Redesigning a minibinder against a tetratricopeptide repeat protein

The surface this binder covers is mostly helical. It runs from the target's N-terminal helix, across the starts of the following repeats, to a helix near the C-terminus, and it mixes exposed hydrophobic side chains with charged and polar ones. The target is a tetratricopeptide repeat protein from Pseudomonadota, possibly one domain of a longer chain, and the binder is a helical miniprotein of 74 residues. Nothing here has been tested at the bench: the structures and all effects on binding are a model's predictions.

Target sequence: DNADIYNSRCWLRATTGTDLKGALEDCNNSLKLKPDEANTLDSRGLVNTKLGLYDKAVADYSAALKLKETAGALYGRGLAKRLGGDKEGGDIDIARAVKIDANVGKDYSSYGL

Starting binder: MSEIVKVIIELLPLIPLVVKKFLKKVKEQGSKKAYKEYEEQVNRSQRRPSDIIILEIIRGLAKNSKGDKKDEKN

Co-folded model of the target and the binder:
Amino acid sequence: DNADIYNSRCWLRATTGTDLKGALEDCNNSLKLKPDEANTLDSRGLVNTKLGLYDKAVADYSAALKLKETAGALYGRGLAKRLGGDKEGGDIDIARAVKIDANVGKDYSSYGL
Amino acid sequence: MSEIVKVIIELLPLIPLVVKKFLKKVKEQGSKKAYKEYEEQVNRSQRRPSDIIILEIIRGLAKNSKGDKKDEKN
């Protein structure tokens, strides 16, 4: 419950770009309460990507994917990999994401990436 | 305390920002299309409790925007 609140605020802060440090704190607090939440790991991946912490973003997205394979987590990891210098690995992740859901790139544009 | 009430209270400062972005989309492409695009995005994502609350708010705004047509130019 408090984990759900922190996850929701993390996601909203991340997607609006209003307080990335607060978003990171919210996602961290959520994961302390519920460590195996794929959507919260996905949210922290986005926060870390926007903070320029690409290795941490890849780690968060990879943890989310281990729990549940989603187009969003694959696309996000792909972007973080590309931004961190691994364009080939990133393109593989992006291609897999688009195969699952052709609209995932549009979603990420709306998140400000 | 109700879990939904807790979510609303903690999210109150952020909800207007999301609503503002949605209303900008309404001005650009009309309320029906803007709502449909947002609903599809939420359904594709891992729906978070905040997504559900915001979707309900936006549904109400789209329903009440019947006259939200772009003015015709002569």
């Amino acid at each position: 419950d408090n984990a759900d609140i922190y996850n929701s605020r993390c996601w909203l802060r991340a997607t609006t770009g209003t307080d990335l440090k607060g978003a990171l704190e919210d996602c961290n607090n959520s994961l302390k309460l519920k460590p195996d939440e794929a959507n919260t790991l996905d949210s922290r991946g986005l926060v870390n990507t926007k903070l320029g912490l690409y290795d941490k973003a890849v780690a968060d997205y990879s943890a989310a994917l281990k729990l549940k394979e989603t187009a969003g987590a694959l696309y996000g990891r792909g972007l973080a990999k590309r931004l961190g210098g691994d364009k080939e690995g990133g393109d593989i992740d992006i291609a897999r994401a688009v195969k699952i859901d052709a609209n995932v790139g549009k979603d990420y544009s709306s998140y400000g990436l | 305390m109700s879990e939904i009430v807790k979510v609303i209270i903690e999210l109150l400062p952020l909800i207007p920002l999301v609503v503002k972005k949605f209303l900008k989309k309404v001005k650009e492409q009309g309320s029906k299309k803007a709502y449909k695009e947002y609903e599809e995005q939420v359904n594709r994502s891992q729906r978070r409790p905040s997504d559900i609350i915001i979707l309900e708010i936006i549904r109400g705004l789209a329903k009440n925007s019947k006259g939200d047509k772009k003015d015709e130019k002569n």

Each candidate is made by mutating the best binder so far, the incumbent, and is judged against it. The starting binder is the first incumbent.

1. V7I makes no appreciable difference to predicted binding. Val7, in the binder's first helix, only grazes the target's Ile5, and isoleucine does the same. The extra carbon finds no new surface to cover in this pose, and the starting binder stays.

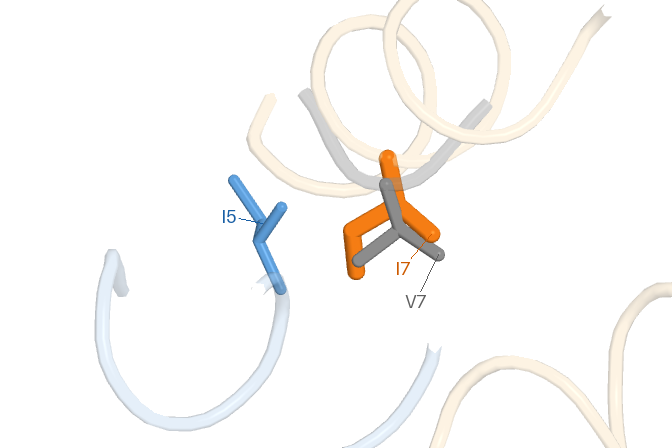
V7I beside the target's Ile5, with the old side chain in gray, the new one in orange and target residues in blue. Each close-up shows one of several predicted models, with close polar atoms joined by dashes; the discussion ignores those that don't recur across predictions.

2. K6F+R44H gives a predicted loss. In the incumbent, Lys6 of helix 1 rests against the target's Ile5, while Arg44 of helix 2 lies along the target's Asp101 and Asn103 and forms salt bridges with Asp101 and Asp107. The candidate cannot be placed reliably on the target. Histidine is shorter than arginine and mostly neutral, so it plausibly suits that acidic patch poorly, but the phenylalanine could also be responsible.

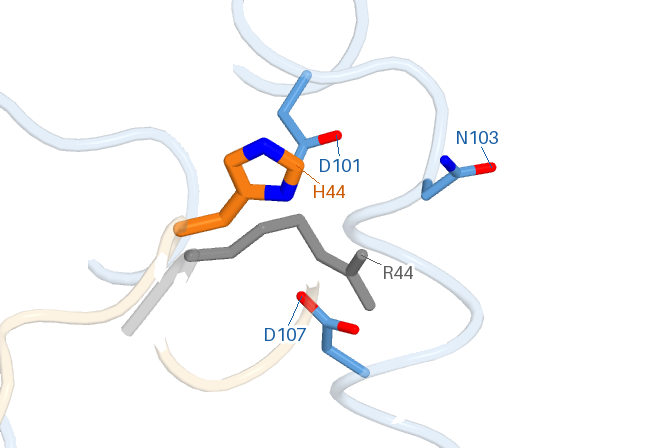
R44H with the target's Asp101, Asn103 and Asp107.

3. E10D+V18Y also comes out as a predicted loss. Both positions are in helix 1, where Glu10 touches the target's Ile5 and pairs with its Arg9, and Val18 just reaches the target's Leu12 and Thr16. Again there is no trustworthy model of the complex. A shortened acid and a bulky ring at the edge of the interface are both reasonable suspects, and this candidate cannot separate them.

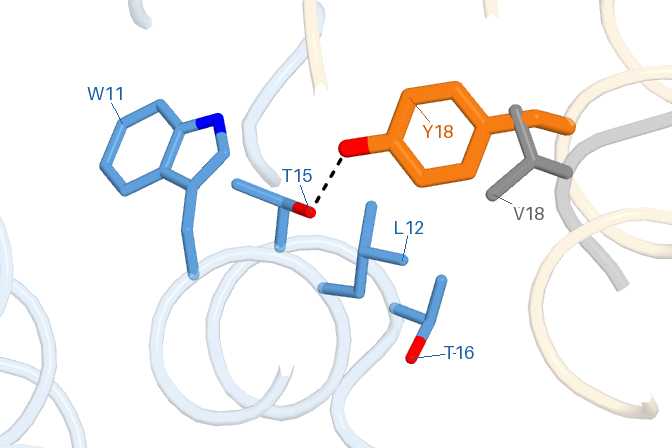
V18Y near the target's Trp11, Leu12, Thr15 and Thr16.

4. With K6Q+E10Y, predicted binding is essentially unchanged. Gln6 makes lighter contact with the target's Ile5 than lysine did, and Tyr10 keeps the Ile5 contact but gives up the salt bridge to Arg9. Elsewhere, the binder's Ser45 settles against the target's Trp11, while its Ser50 loses packing with the target's Ser8 and Leu12. The changes may simply offset one another, and the Arg9 salt bridge appears dispensable in this setting. Neither mutation is kept.

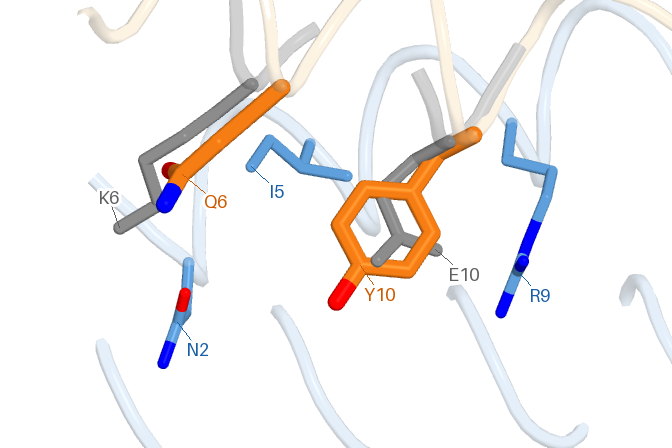
E10Y and K6Q with the target's Asn2, Ile5 and Arg9.

5. S45H leaves the prediction level with the incumbent. Ser45, at the end of helix 2, only brushes the target's Tyr111. Histidine fills the space among the target's Trp11, Gly72, Tyr108 and Tyr111 and hydrogen-bonds to Asp42, Asp107 and Tyr111, as one might expect of a polar ring in an aromatic site bordered by acids. A few contacts go elsewhere, including the hydrogen bond from binder Gln41 to target Ser110, but it is not obvious why so much new contact brings no benefit. The incumbent stays.

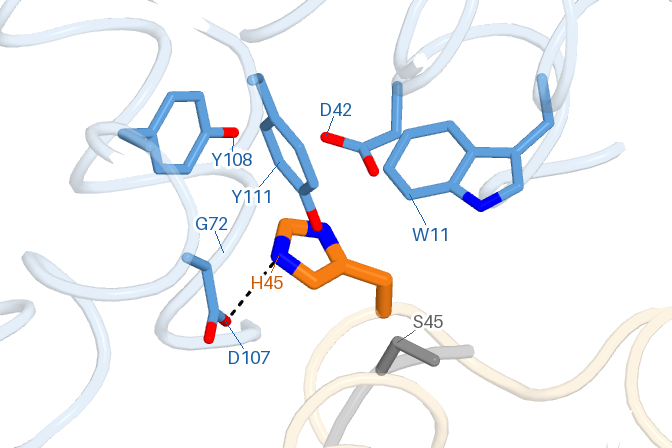
S45H among the target's Trp11, Asp42, Gly72, Asp107, Tyr108 and Tyr111.

6. A predicted loss follows from P49N+I52P. Pro49 opens helix 3 and sits against the target's Asp4, whereas Ile52 has no lasting contact with the target. The model finds no dependable binding pose for the candidate. Moving proline from the start of a helix, where it is well tolerated, to a position further in may distort the backbone, although the asparagine's share is unknown.

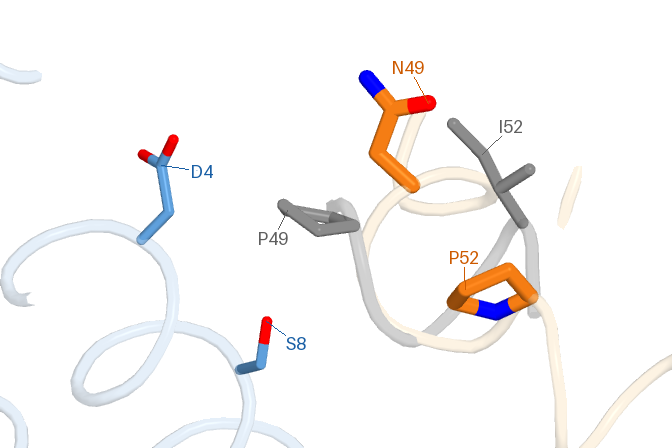
P49N and I52P with the target's Asp4 and Ser8.

7. P49I produces a predicted gain. Isoleucine keeps the packing against the target's Asp4, and the backbone at this position now hydrogen-bonds to the target's Ser8. The binder's Ser50 adds a side-chain hydrogen bond to the same serine, while its Arg44 loses the salt bridge to the target's Asp101. Proline has no amide hydrogen to donate, so freeing that group is a likely explanation. It may not be the whole story, since asparagine also has one and fared poorly alongside I52P. This candidate becomes the incumbent.

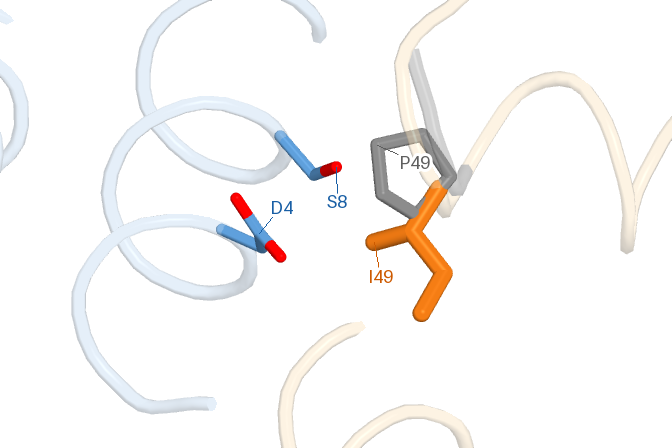
P49I with the target's Asp4 and Ser8.

8. For I4T+V7I, the result is a large predicted gain. Ile4 had no consistent contact, whereas Thr4 hydrogen-bonds to the target's Asn2. Val7 reached only the target's Ile5, but Ile7 nestles among Asn2, Ile5, Tyr6 and Arg9, with a backbone hydrogen bond to Arg9. The binder's Glu3 also gains a hydrogen bond to the target's Tyr6, and Glu10 a salt bridge to Arg13, suggesting that helix 1 has reseated. V7I alone did nothing for the starting binder, so its new contacts probably depend on Thr4, the earlier P49I or both. Both mutations are carried forward.

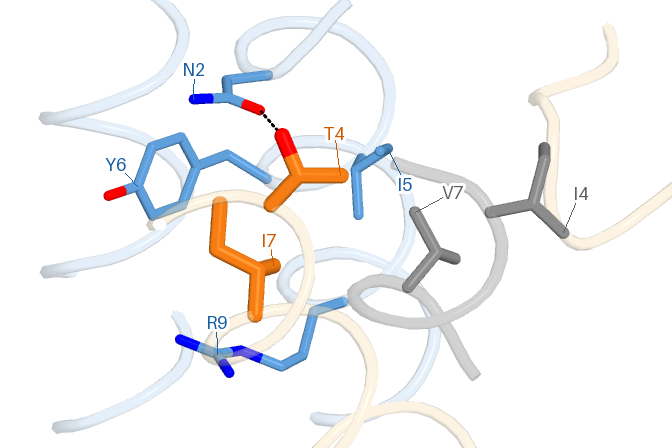
V7I and I4T with the target's Asn2, Ile5, Tyr6 and Arg9, the old binder superposed on the new pose.

9. R47K+S50A brings a large predicted loss. Arg47, in the loop between helices 2 and 3, hydrogen-bonds to the target's Asn39 through its backbone. Ser50 bonds to the target's Ser8 through both backbone and side chain, and touches Leu12. The candidate's placement is too uncertain to read contacts from. Lysine retains the charge and backbone of arginine, whereas alanine removes a bonding hydroxyl, so S50A is the likelier cause, though it is not isolated.

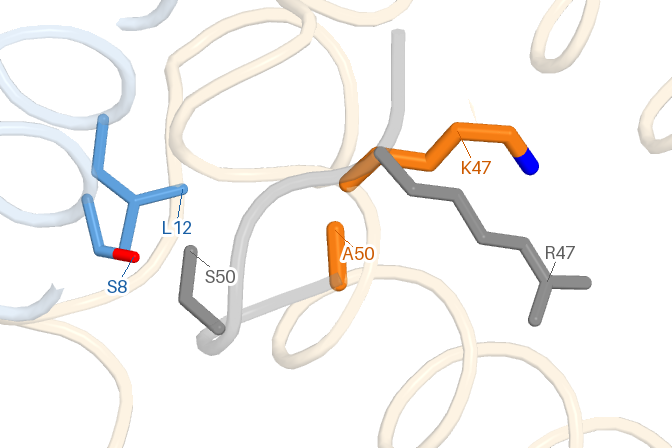
S50A and R47K with the target's Ser8 and Leu12, the variant superposed on the earlier design's pose.

10. S45H+Q46G yields a predicted gain. Where Ser45 met only the target's Trp11, His45 contacts Trp11, Gly72, Asp107, Tyr108 and Tyr111 and hydrogen-bonds to Asp107 and Tyr111. Gly46, in the loop, gives up glutamine's contacts with the target's Asp42 and Thr70 and retains only a slight touch on Asn39. The binder's Arg44 gains a backbone-to-backbone hydrogen bond with the target's Gly72, and Gln41 switches its hydrogen bond from Ser110 to Tyr111. Glycine may give the histidine the room or backbone freedom it needs, but the incumbent has also changed since S45H was tried alone. The pair enters the new incumbent.

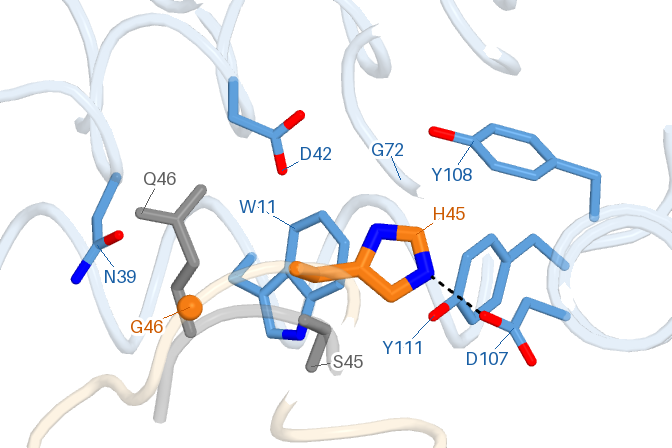
S45H and Q46G with the target's Trp11, Asn39, Asp42, Gly72, Asp107, Tyr108 and Tyr111.

11. L11I registers a predicted loss. Leu11, in helix 1, spans the target's Ser8, Arg9 and Leu12, but isoleucine reaches only Arg9. The backbone hydrogen bond from the binder's Ile7 to Arg9 disappears too. The two side chains are isomers, so shape is the probable issue: branching close to the backbone seems to fit this surface less well. Leu11 is retained.

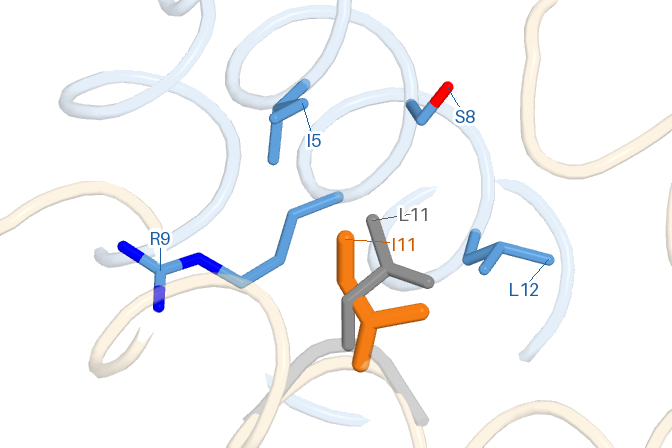
L11I with the target's Ile5, Ser8, Arg9 and Leu12.

12. The outcome of E10D+Y35F is a predicted loss. Glu10 forms salt bridges with the target's Arg9 and Arg13, while the shorter aspartate holds only Arg9. Position 35, in helix 2, stays clear of the target as either tyrosine or phenylalanine. The contacts point toward E10D, although an effect of Y35F on the binder's own fold cannot be excluded.

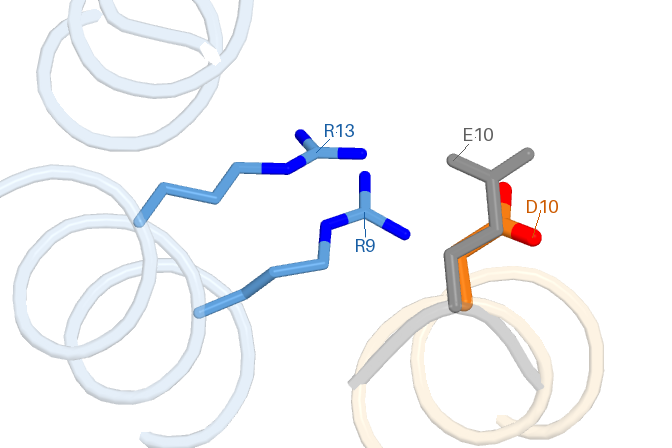
E10D with the target's Arg9 and Arg13.

13. L12I+R47G is neutral in the prediction. The binder's position 12, in helix 1, makes no regular contact with the target before or after. Gly47 preserves the backbone hydrogen bond to the target's Asn39, which needs no side chain. The neighbouring Arg48 loses its contact with the target's Asn7 at no evident cost, and the incumbent is unchanged.

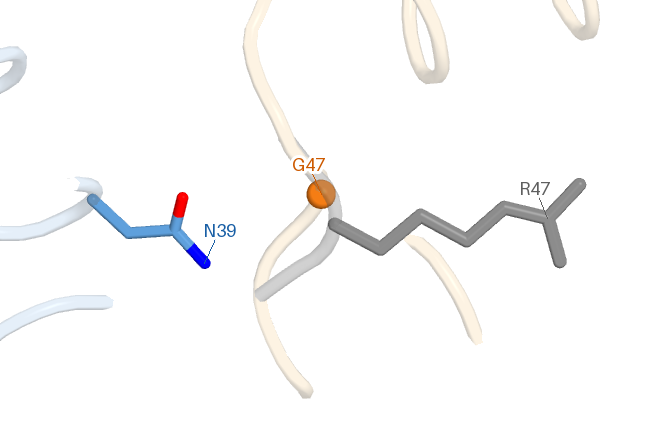
R47G beside the target's Asn39.

14. With T4S+L11Y comes a large predicted loss. Ser4 still hydrogen-bonds to the target's Asn2, and Tyr11 covers Ser8, Arg9 and Leu12 as leucine did. The differences lie nearby: the binder's Ile7 loses its Asn2 contact and its backbone bond to Arg9, and Ser50 loses its side-chain bond to Ser8. The larger ring may be wedging the helices away from the target, but the missing threonine methyl could also matter.

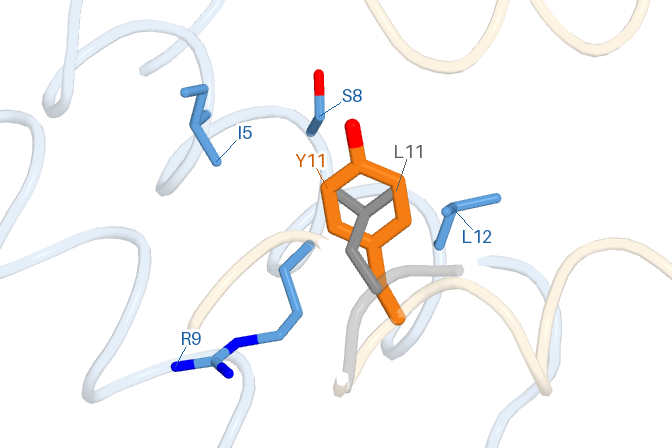
L11Y with the target's Ile5, Ser8, Arg9 and Leu12.

15. R47G+K69D shows neither a predicted gain nor a loss. Gly47 again keeps its backbone bond to the target's Asn39, and the binder's Arg48 trades contact with the target's Asn7 for Ser8. Position 69 lies in the binder's tail, off the interface with either residue, which probably explains why a charge reversal goes unnoticed. Neither mutation is adopted.

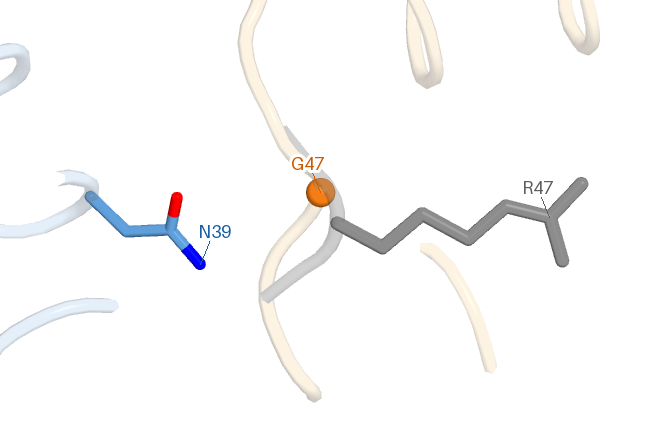
R47G with the target's Asn39.

16. E10D on its own gives a predicted loss. As before, aspartate keeps the packing and salt bridge with the target's Arg9 but drops the bridge to Arg13. This mutation is therefore sufficient to do harm, most likely because the same charge on a shorter arm cannot serve both arginines. The earlier tolerance of Tyr10 came in a design that had no Arg13 bridge to lose. Glu10 stays.

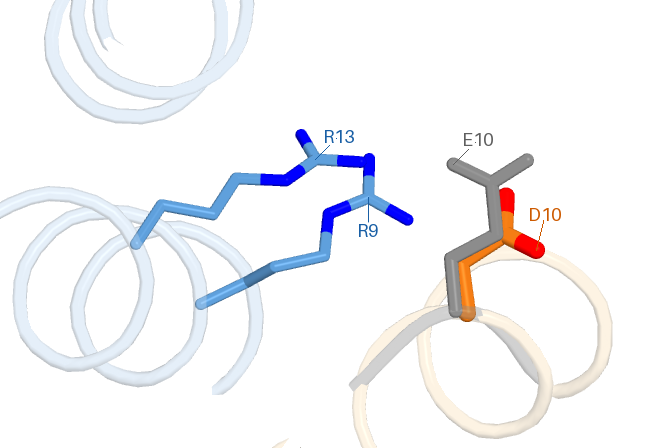
E10D between the target's Arg9 and Arg13.

17. K73N has no discernible effect on predicted binding. The position is next to the binder's C-terminus, and neither lysine nor asparagine engages the target persistently. The incumbent stands.

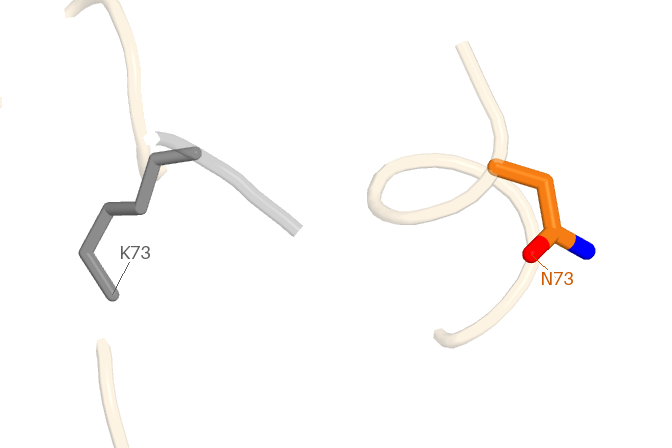
K73N, with the old binder superposed on the new pose and no target residue near enough to draw.

18. R47G alone ties with the incumbent in predicted binding and is not kept. The backbone bond to the target's Asn39 survives, and the binder's Arg48 again shifts from the target's Asn7 to Ser8. Since the Arg47 side chain can be removed outright, S50A looks a stronger suspect for the loss in candidate 9, though the backgrounds differ and lysine was never tried alone.

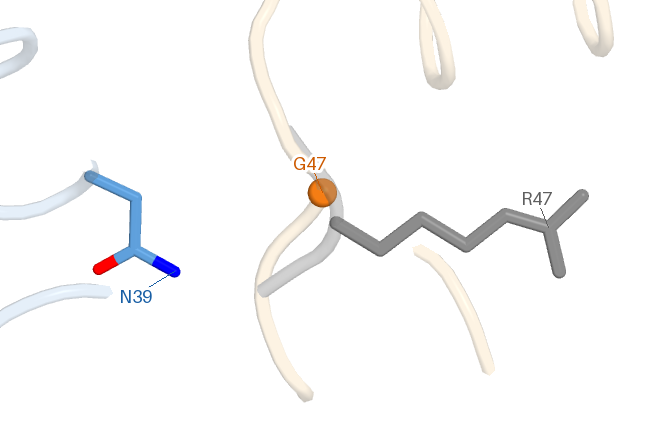
R47G next to the target's Asn39.

The best design overall is candidate 10, which carries I4T+V7I+S45H+Q46G+P49I. It shows a large predicted gain over the starting binder, and its interface is modelled with confidence.

Final binder: MSETVKIIIELLPLIPLVVKKFLKKVKEQGSKKAYKEYEEQVNRHGRRISDIIILEIIRGLAKNSKGDKKDEKN

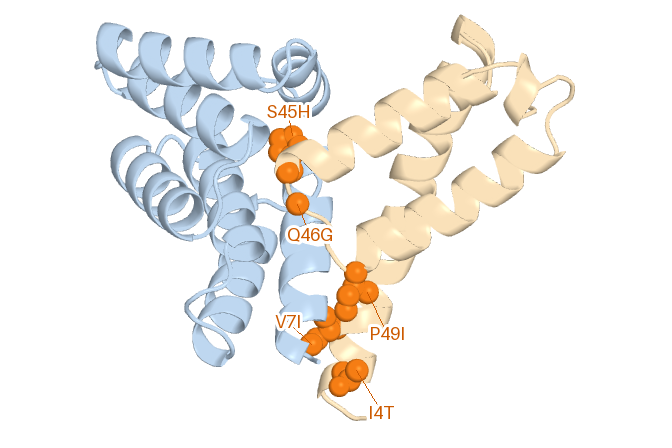
The final complex, with the target in pale blue, the binder in pale orange and the side chains that differ from the start as orange spheres.

Along the target's N-terminal helix, the predictions favor a closely fitted binder helix. That means threonine at binder position 4 to bond with the target's Asn2, together with isoleucine at 7 to lie among Ile5, Tyr6 and Arg9. Position 10 prefers an acid long enough to reach the target's Arg9 and Arg13, and position 11 prefers leucine across Ser8, Arg9 and Leu12. The binder's Leu14 and Leu17 extend this hydrophobic face, but were never varied.

Around the turn from helix 2 into helix 3, the predictions favor polar contacts. The binder's Arg44 meets the target's Asp101 and Asp107, and His45, accompanied by Gly46, fills the site by the target's Trp11, Tyr108 and Tyr111. The binder's Arg48, also never varied, engages the target's Asn39, Asp42 and Ser43. Isoleucine at binder position 49 and serine at 50 supply hydrogen bonds to the target's Ser8. Position 47 appears to contribute mainly backbone, and the tail substitutions make no predicted difference.

The clearest things to avoid are aspartate at binder position 10, isoleucine at 11 and a return to proline at 49. Tyrosine at 11 or 18, histidine at 44, alanine at 50 and proline at 52 also warrant caution, although each showed its predicted loss only alongside another mutation.